# Shaping a nanobody against a cupredoxin-like target

The target is an EfeO-type cupredoxin-like domain-containing protein from an Actinomycetes bacterium: MQHLPWRAAALITALAASSMTLVACGDDSSTGSPASTGVTQVITISYTGGKIEGGGRKQVAKGSTVTLQVTSDIVDEVHLHGYDKAVNTVANQPVQIVFKADASGVFEVELEKKGLKLVDIEVK

The starting binder is a 115-residue nanobody: EVQLVESGGGLVQTGDSLRLSCAASGSDRSINRMAWFRQAPGKQRELVARVMLDGRPRYADFAKVRFTISRDTAKQTVYLQMSSLRPEDTAVYYCAVDDRKRSYWGQGTQVTVSS

Residues are numbered sequentially along each chain, without an antibody numbering scheme.

The site centres on the target strand carrying F107, E108 and E110, along with loops at H81 and G82 and from E112 to K114. The nanobody's third binding loop, CDR3, meets the strand and the H81 loop. Binder R33, R50 and R58 form salt bridges with target glutamates, while the framework rests against target K113, K114 and G115.

Every structure and binding outcome here comes from computation rather than experiment. Each trial applies script-chosen substitutions to the best design so far, called the baseline.

## CDR3 beside the target strand

Trial 1 combines D99L, R100L and K101G. Binder D99 has no stable contact, R100 makes a backbone hydrogen bond with target G82, and K101 lies against target F107 while pairing its backbone with E108. The variant shows greatly improved predicted binding and becomes the baseline.

G101 keeps the backbone bond, L100 only grazes target V106, and L99 finds no steady partner. These sparser contacts don't explain the gain, and no single substitution can take the credit.

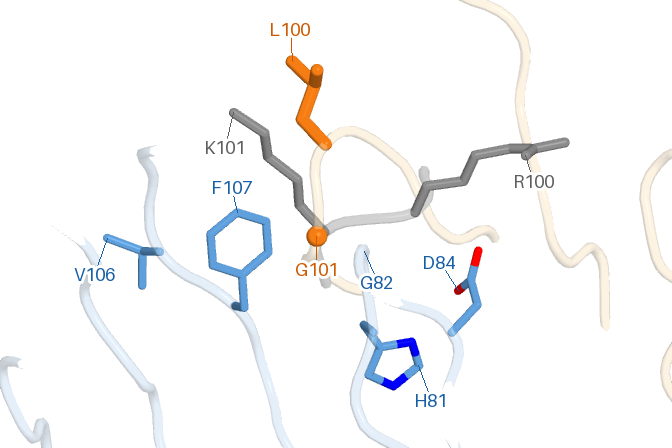
K101G and R100L near target H81, G82, D84, V106 and F107, with old side chains in gray, new ones in orange and target residues in blue. Throughout, dashed lines are the polar contacts of just the one model drawn; only those that persist from model to model count as bonds in the text.

Trial 2 makes L99D and G101F, changing a leucine with no steady partner and a glycine bonded to the backbone of target E108. According to the prediction, this variant binds better than the baseline, so it takes over.

F101 keeps that bond and settles against target F107, a plausible gain from burying nonpolar rings together. D99 brushes target H81, and L100 now touches and bonds to target G82. Elsewhere, binder R58 loses its salt bridges, and D98 loses a hydrogen bond to target H81 and sits near the like-charged E110.

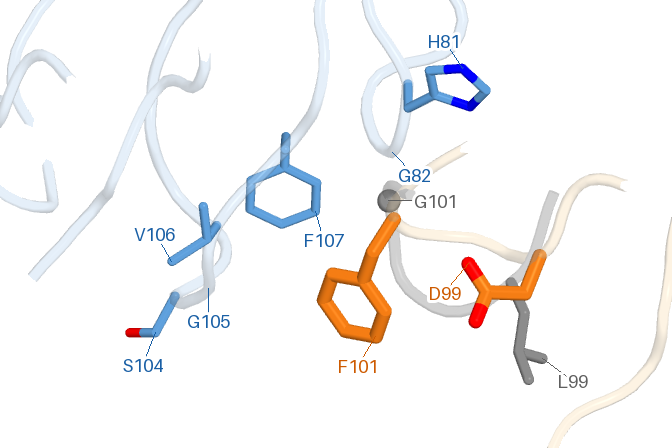
G101F and L99D near target H81, G82 and S104 to F107.

Trial 3 tries L100F, F101Y and S103F. In the baseline, L100 meets target G82, F101 meets F107 and E108, and S103 hydrogen-bonds to target E108 and E110. Here's the takeaway: predicted binding deteriorates sharply, and the baseline stays.

No reliable bound arrangement emerges, so there are no new contacts to inspect. All three side chains grow, which may crowd the strand, and phenylalanine lacks serine's hydrogen-bonding hydroxyl.

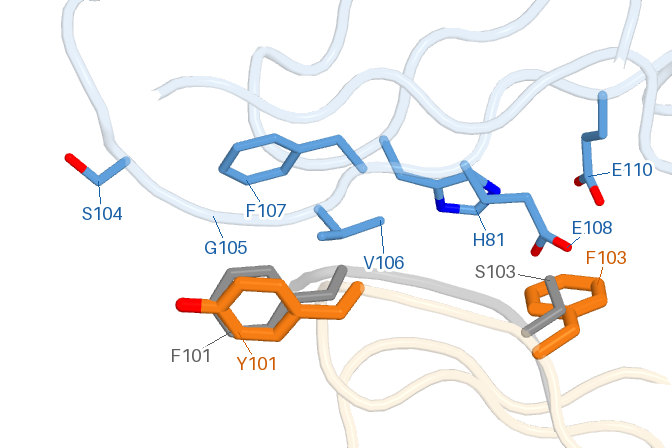
F101Y and S103F beside target H81, F107, E108 and E110.

Trial 4 pairs D99Y, at a residue grazing target H81, with L100P, at the residue bonded to target G82. One would expect this variant to bind far more weakly than the baseline.

Its position on the target is uncertain. Proline has no backbone amide hydrogen and restricts loop shape, so it could disrupt the G82 pairing, though the bulky tyrosine may also contribute.

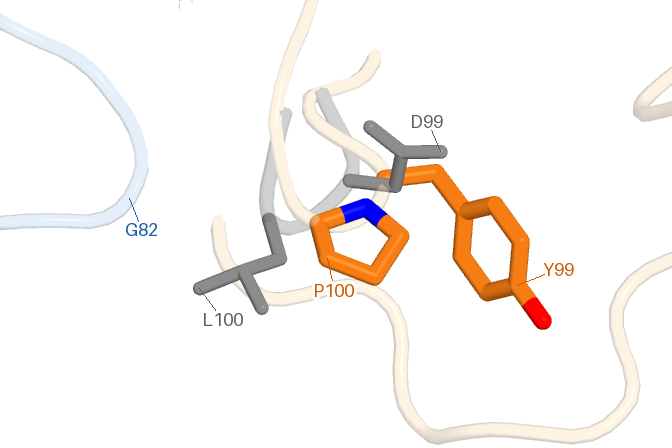
L100P and D99Y with target G82.

## Around the target's glutamates

Trial 5 introduces R33Y, L100E and R102N. Binder R33 forms salt bridges with target E110 and E112, L100 meets G82, and R102 lies against target E108. The variant shows greatly reduced predicted binding.

No convincing complex forms in the model. Removing two positive charges and adding a negative one probably suits this acidic surface poorly.

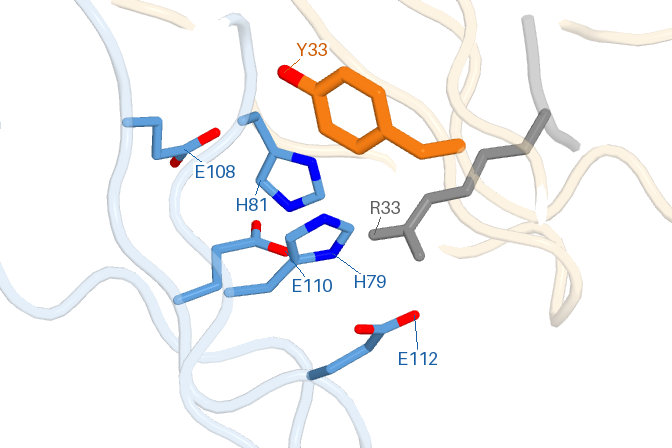
R33Y among target H79, H81, E108, E110 and E112.

Trial 6 makes R102Y alone, replacing the arginine that rests on target E108. According to the prediction, this variant binds far worse than the baseline.

This one change is enough to leave the docking uncertain. A flexible, positive side chain likely fits beside the glutamate better than a rigid, neutral ring.

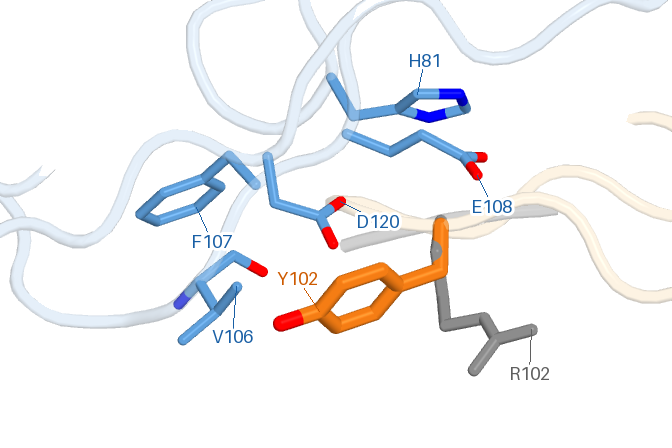
R102Y laid onto the earlier design's pose, near target H81, V106, F107, E108 and D120.

Trial 7 tests D98P. The binder's aspartate touches target H81 and sits close to the negative charge of E110. The takeaway for D98P is that modelled binding deteriorates badly.

The nanobody can't be placed reliably. Any relief from charge repulsion seems to be outweighed, perhaps because proline distorts CDR3 or gives up the fit against H81.

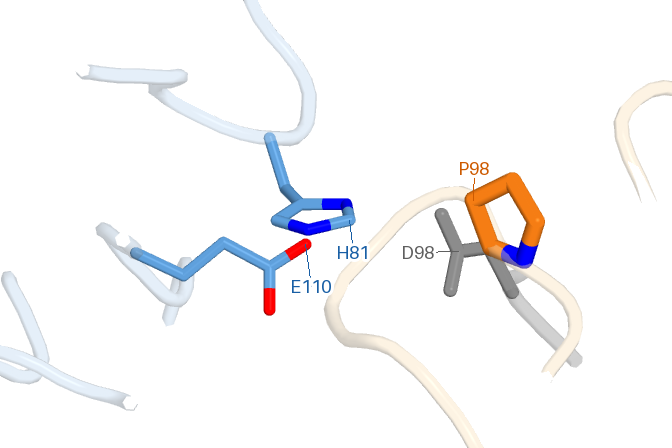
D98P with target H81 and E110.

## Facing target F107 and G82

Trial 8 applies F101G, removing the ring that lies against target F107 from a residue that also bonds to E108. One would expect the variant to bind much more weakly than the baseline.

The E108 backbone bond survives, but the F107 contact goes and L100 lets go of target G82. Binder R58 regains its salt bridges and N32 bonds to target D84, without making up the loss. This isolated change suggests that phenylalanine drives the gain in trial 2.

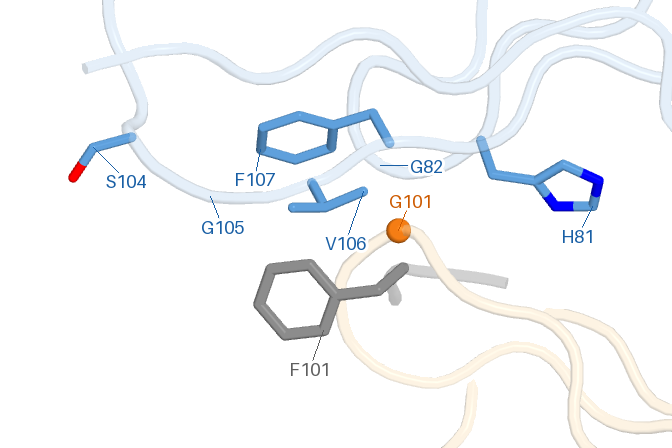
F101G near target H81, G82 and S104 to F107.

Trial 9 combines F101Y, R102E and S103G, across the binder stretch that contacts target F107, E108 and E110. The variant shows a large drop in predicted binding.

There is no trustworthy complex to read. Plausibly, E102 repels target E108, while glycine gives up the serine side chain's bond to E110. The tyrosine's own effect can't be separated out.

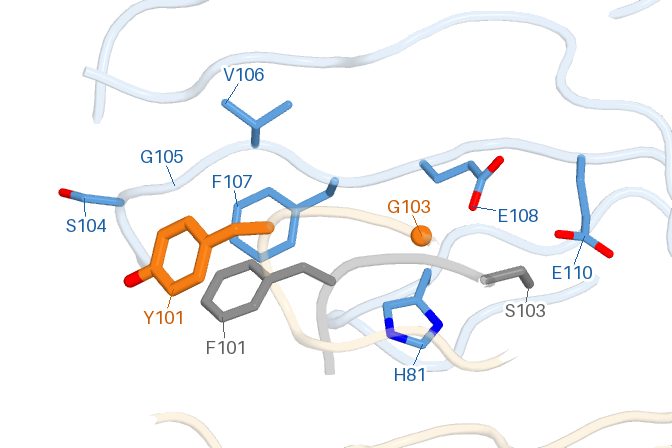
F101Y and S103G beside target H81, F107, E108 and E110.

Trial 10 makes L100N and F101T, at the residues resting on target G82 and F107 respectively. The prediction has this variant binding far worse than the baseline.

Both backbone bonds persist, T101 still touches F107, and binder R58 and D98 even gain polar contacts. The likely cost is nonpolar surface, since threonine covers less than a phenyl ring and asparagine is much more polar than leucine.

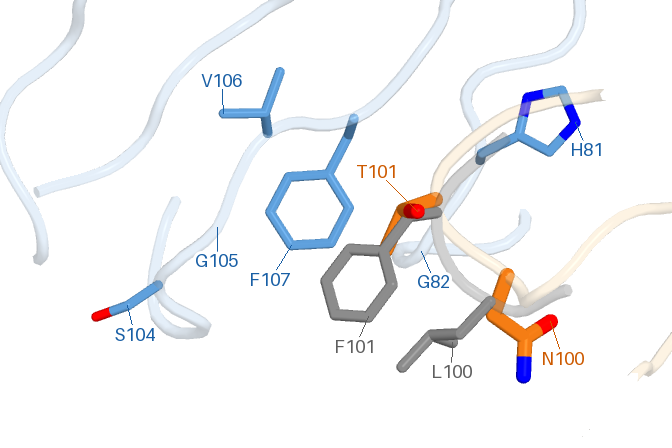
F101T and L100N near target H81, G82 and S104 to F107.

Trial 11 tries L100I, where the leucine lies against target G82 and bonds to its backbone. Here's the takeaway: predicted binding improves, and this variant becomes the baseline.

I100 keeps the backbone bond but adds no contact, so the contacts don't explain the gain. Isoleucine branches next to the backbone and favors extended conformations, which might help hold the loop in its bound shape.

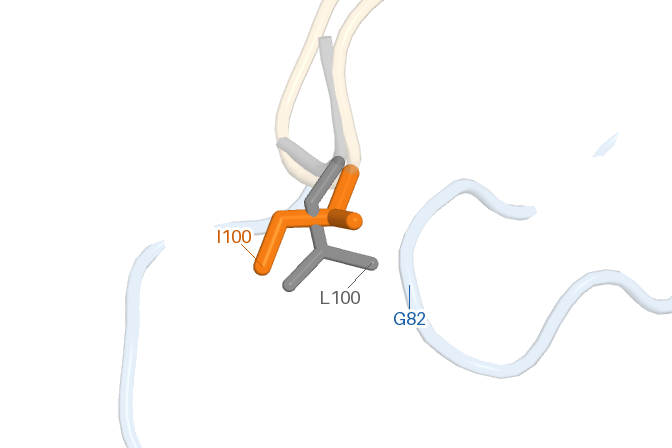
L100I with target G82.

## CDR2 and the target's E112 loop

Trial 12 pairs R50Y with R58G. Binder R50 forms a salt bridge with target E112, while R58 has no lasting contact in this baseline. One would expect the variant to bind far more weakly.

Y50 touches target P5 instead, and G58 has no steady partner. The lost salt bridge is the likelier cause, although glycine could also loosen CDR2.

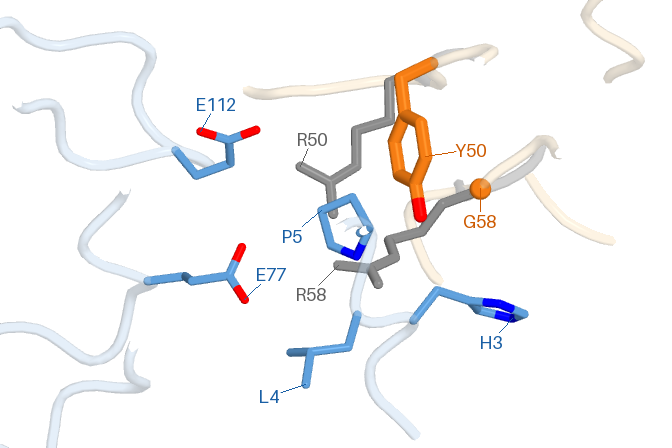
R50Y and R58G with target H3, L4, P5, E77 and E112.

## CDR3 and the arginines around it

Trial 13 makes S103T, at the serine that hydrogen-bonds to target E108 and E110. The variant shows essentially unchanged predicted binding, so the baseline keeps serine.

T103 preserves those bonds and adds one to target H81. Either small hydroxyl side chain appears to serve, and an extra hydrogen bond need not bring a net benefit.

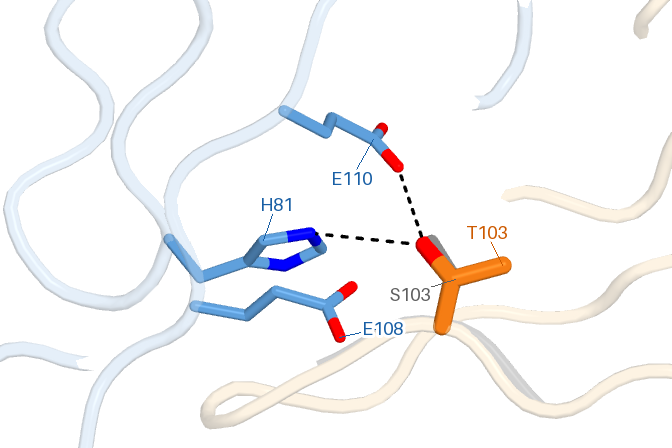
S103T with target H81, E108 and E110.

Trial 14 introduces F101M, R102K and S103A, at residues lying along target F107, E108 and E110. According to the prediction, this variant binds far worse than the baseline.

Its placement is unresolved, even though methionine stays nonpolar and lysine stays positive. The loss may reflect the missing ring, arginine's broad charged tip, serine's hydroxyl, or some combination.

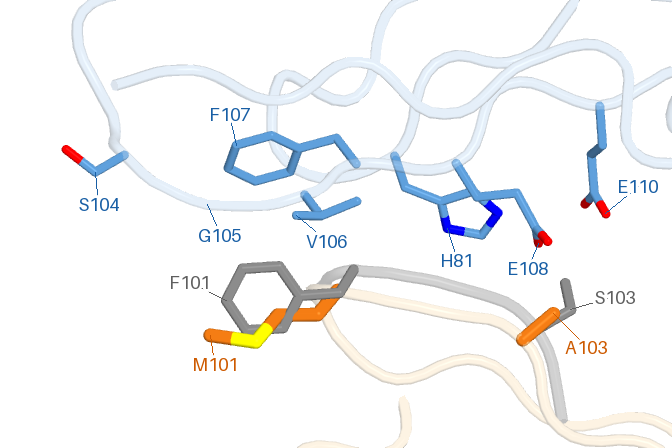
F101M and S103A laid onto the earlier design's pose, beside target H81, F107, E108 and E110.

Trial 15 combines D98P and F101L, replacing side chains that touch target H81 and F107 respectively. The takeaway here is that computed binding falls steeply.

The model settles on no dependable arrangement. D98P is damaging by itself in trial 7, so this says little about leucine at 101.

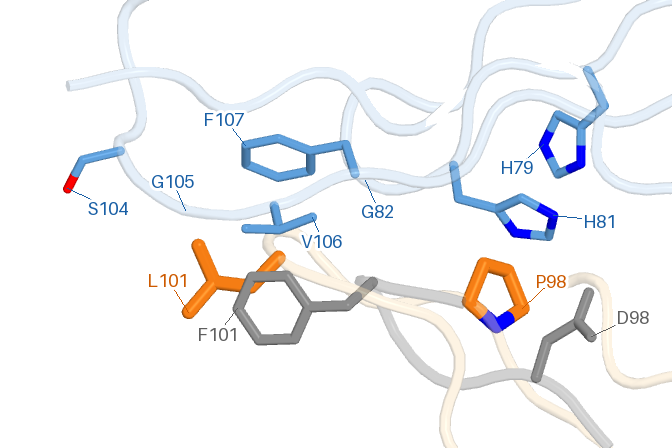
F101L and D98P near target H79, H81, G82 and F107.

Trial 16 tries R33M, D99E and S103P. Binder R33 pairs with target E110 and E112, D99 brushes H81, and S103 bonds to target E108 and E110. One would expect much weaker binding than the baseline's.

The bound geometry is uncertain. Methionine cannot form salt bridges, and proline could disturb the backbone bond to E108, so either may be responsible.

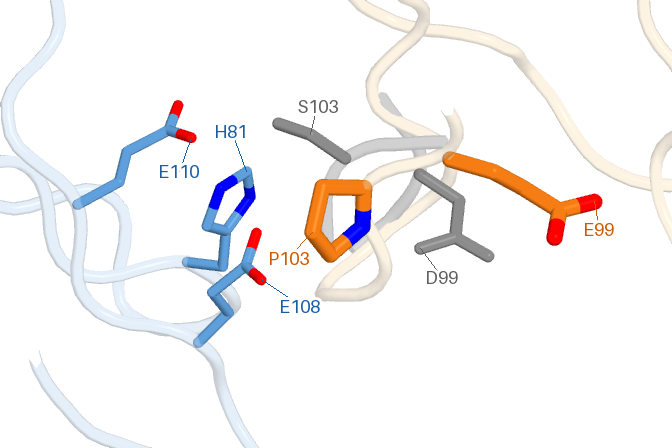
S103P and D99E laid onto the earlier design's pose, with target H81, E108 and E110.

Trial 17 makes R50A, D98N and R102H, at residues contacting target E112, H81 and E108 respectively. The variant shows sharply reduced predicted binding.

No well-defined complex results. Asparagine removes a negative charge near target E110, but losing two arginines that face glutamates probably costs more.

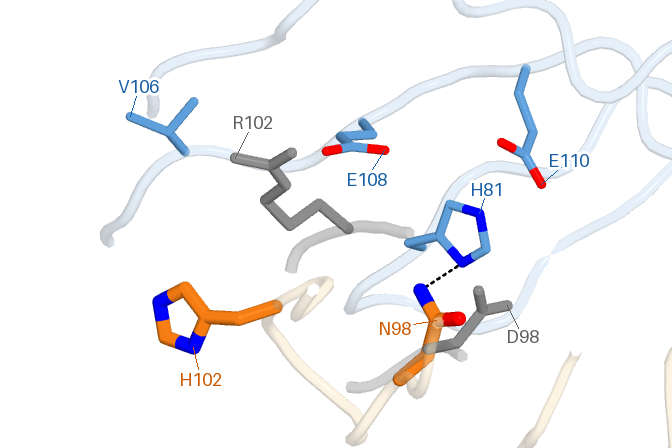
D98N and R102H with target H81, V106, E108 and E110.

Trial 18 pairs R33Y with F101L, changing the arginine that bridges to target E110 and E112 and the ring that meets F107. According to the prediction, the variant binds far worse than the baseline.

Again the docking is unreliable. Every variant lacking R33 fares badly, which suggests its charge matters, though it is never replaced alone.

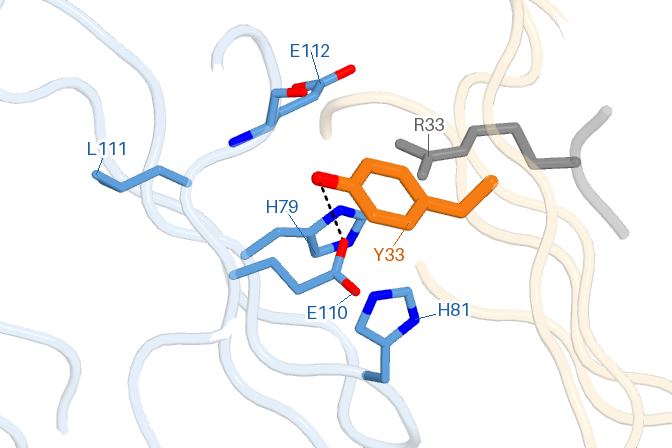
R33Y among target H79, H81, E110, L111 and E112.

Trial 19 applies F101G with isoleucine now at 100. As before, F101 rests on target F107 and bonds to E108. Here's the takeaway: predicted binding deteriorates greatly.

Glycine keeps the E108 bond, and binder R58 regains a salt bridge to target E112. However, the F107 contact disappears, along with I100's bond to target G82 and D98's contact with H81. As in trial 8, the ring seems to help seat the neighbouring loop residues.

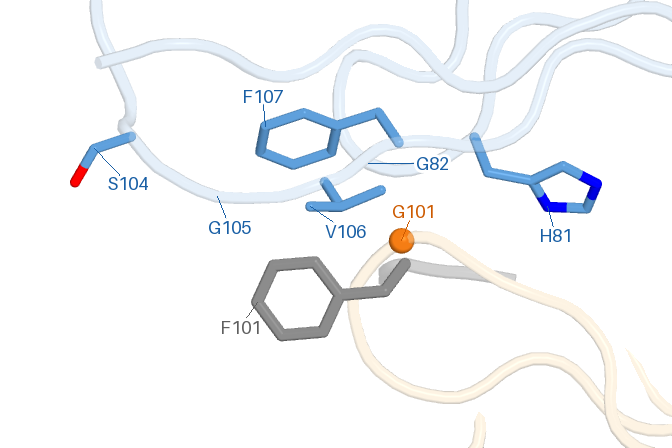
F101G near target H81, G82 and S104 to F107.

## The whole interface

The best design overall comes from trial 11: EVQLVESGGGLVQTGDSLRLSCAASGSDRSINRMAWFRQAPGKQRELVARVMLDGRPRYADFAKVRFTISRDTAKQTVYLQMSSLRPEDTAVYYCAVDDIFRSYWGQGTQVTVSS

It differs from the start only by R100I and K101F, since position 99 returns to aspartate. Its interface is modelled with confidence, and its predicted binding is far better than the starting nanobody's.

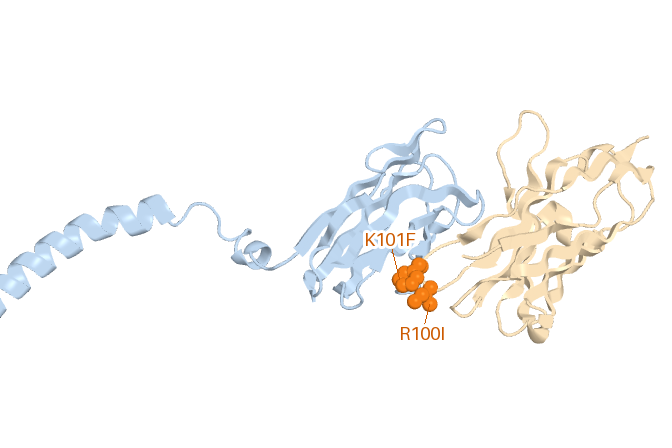
The final complex, with the target in pale blue, the binder in pale orange and side chains that differ from the start as orange spheres.

The predictions favor a CDR3 that hydrogen-bonds through its backbone to target G82 and E108. The clearest side-chain preference is phenylalanine at binder position 101, against target F107. Isoleucine does better than leucine at 100, and serine or threonine at 103 supplies a hydroxyl for target E110.

Around that core, they favor arginines facing the target's glutamates: binder R33 toward E110 and E112, R50 toward E112, and R102 toward E108. Only R102 is tested alone. Framework residues F37, Q44, R45, L47 and W105 hold the target's K113 to G115 stretch, though no trial varies them.

The changes to avoid, by these predictions, are stripping the ring from 101, putting proline into CDR3, replacing those arginines, and combinations that remove the hydroxyl at 103 or add negative charge at 100 or 102.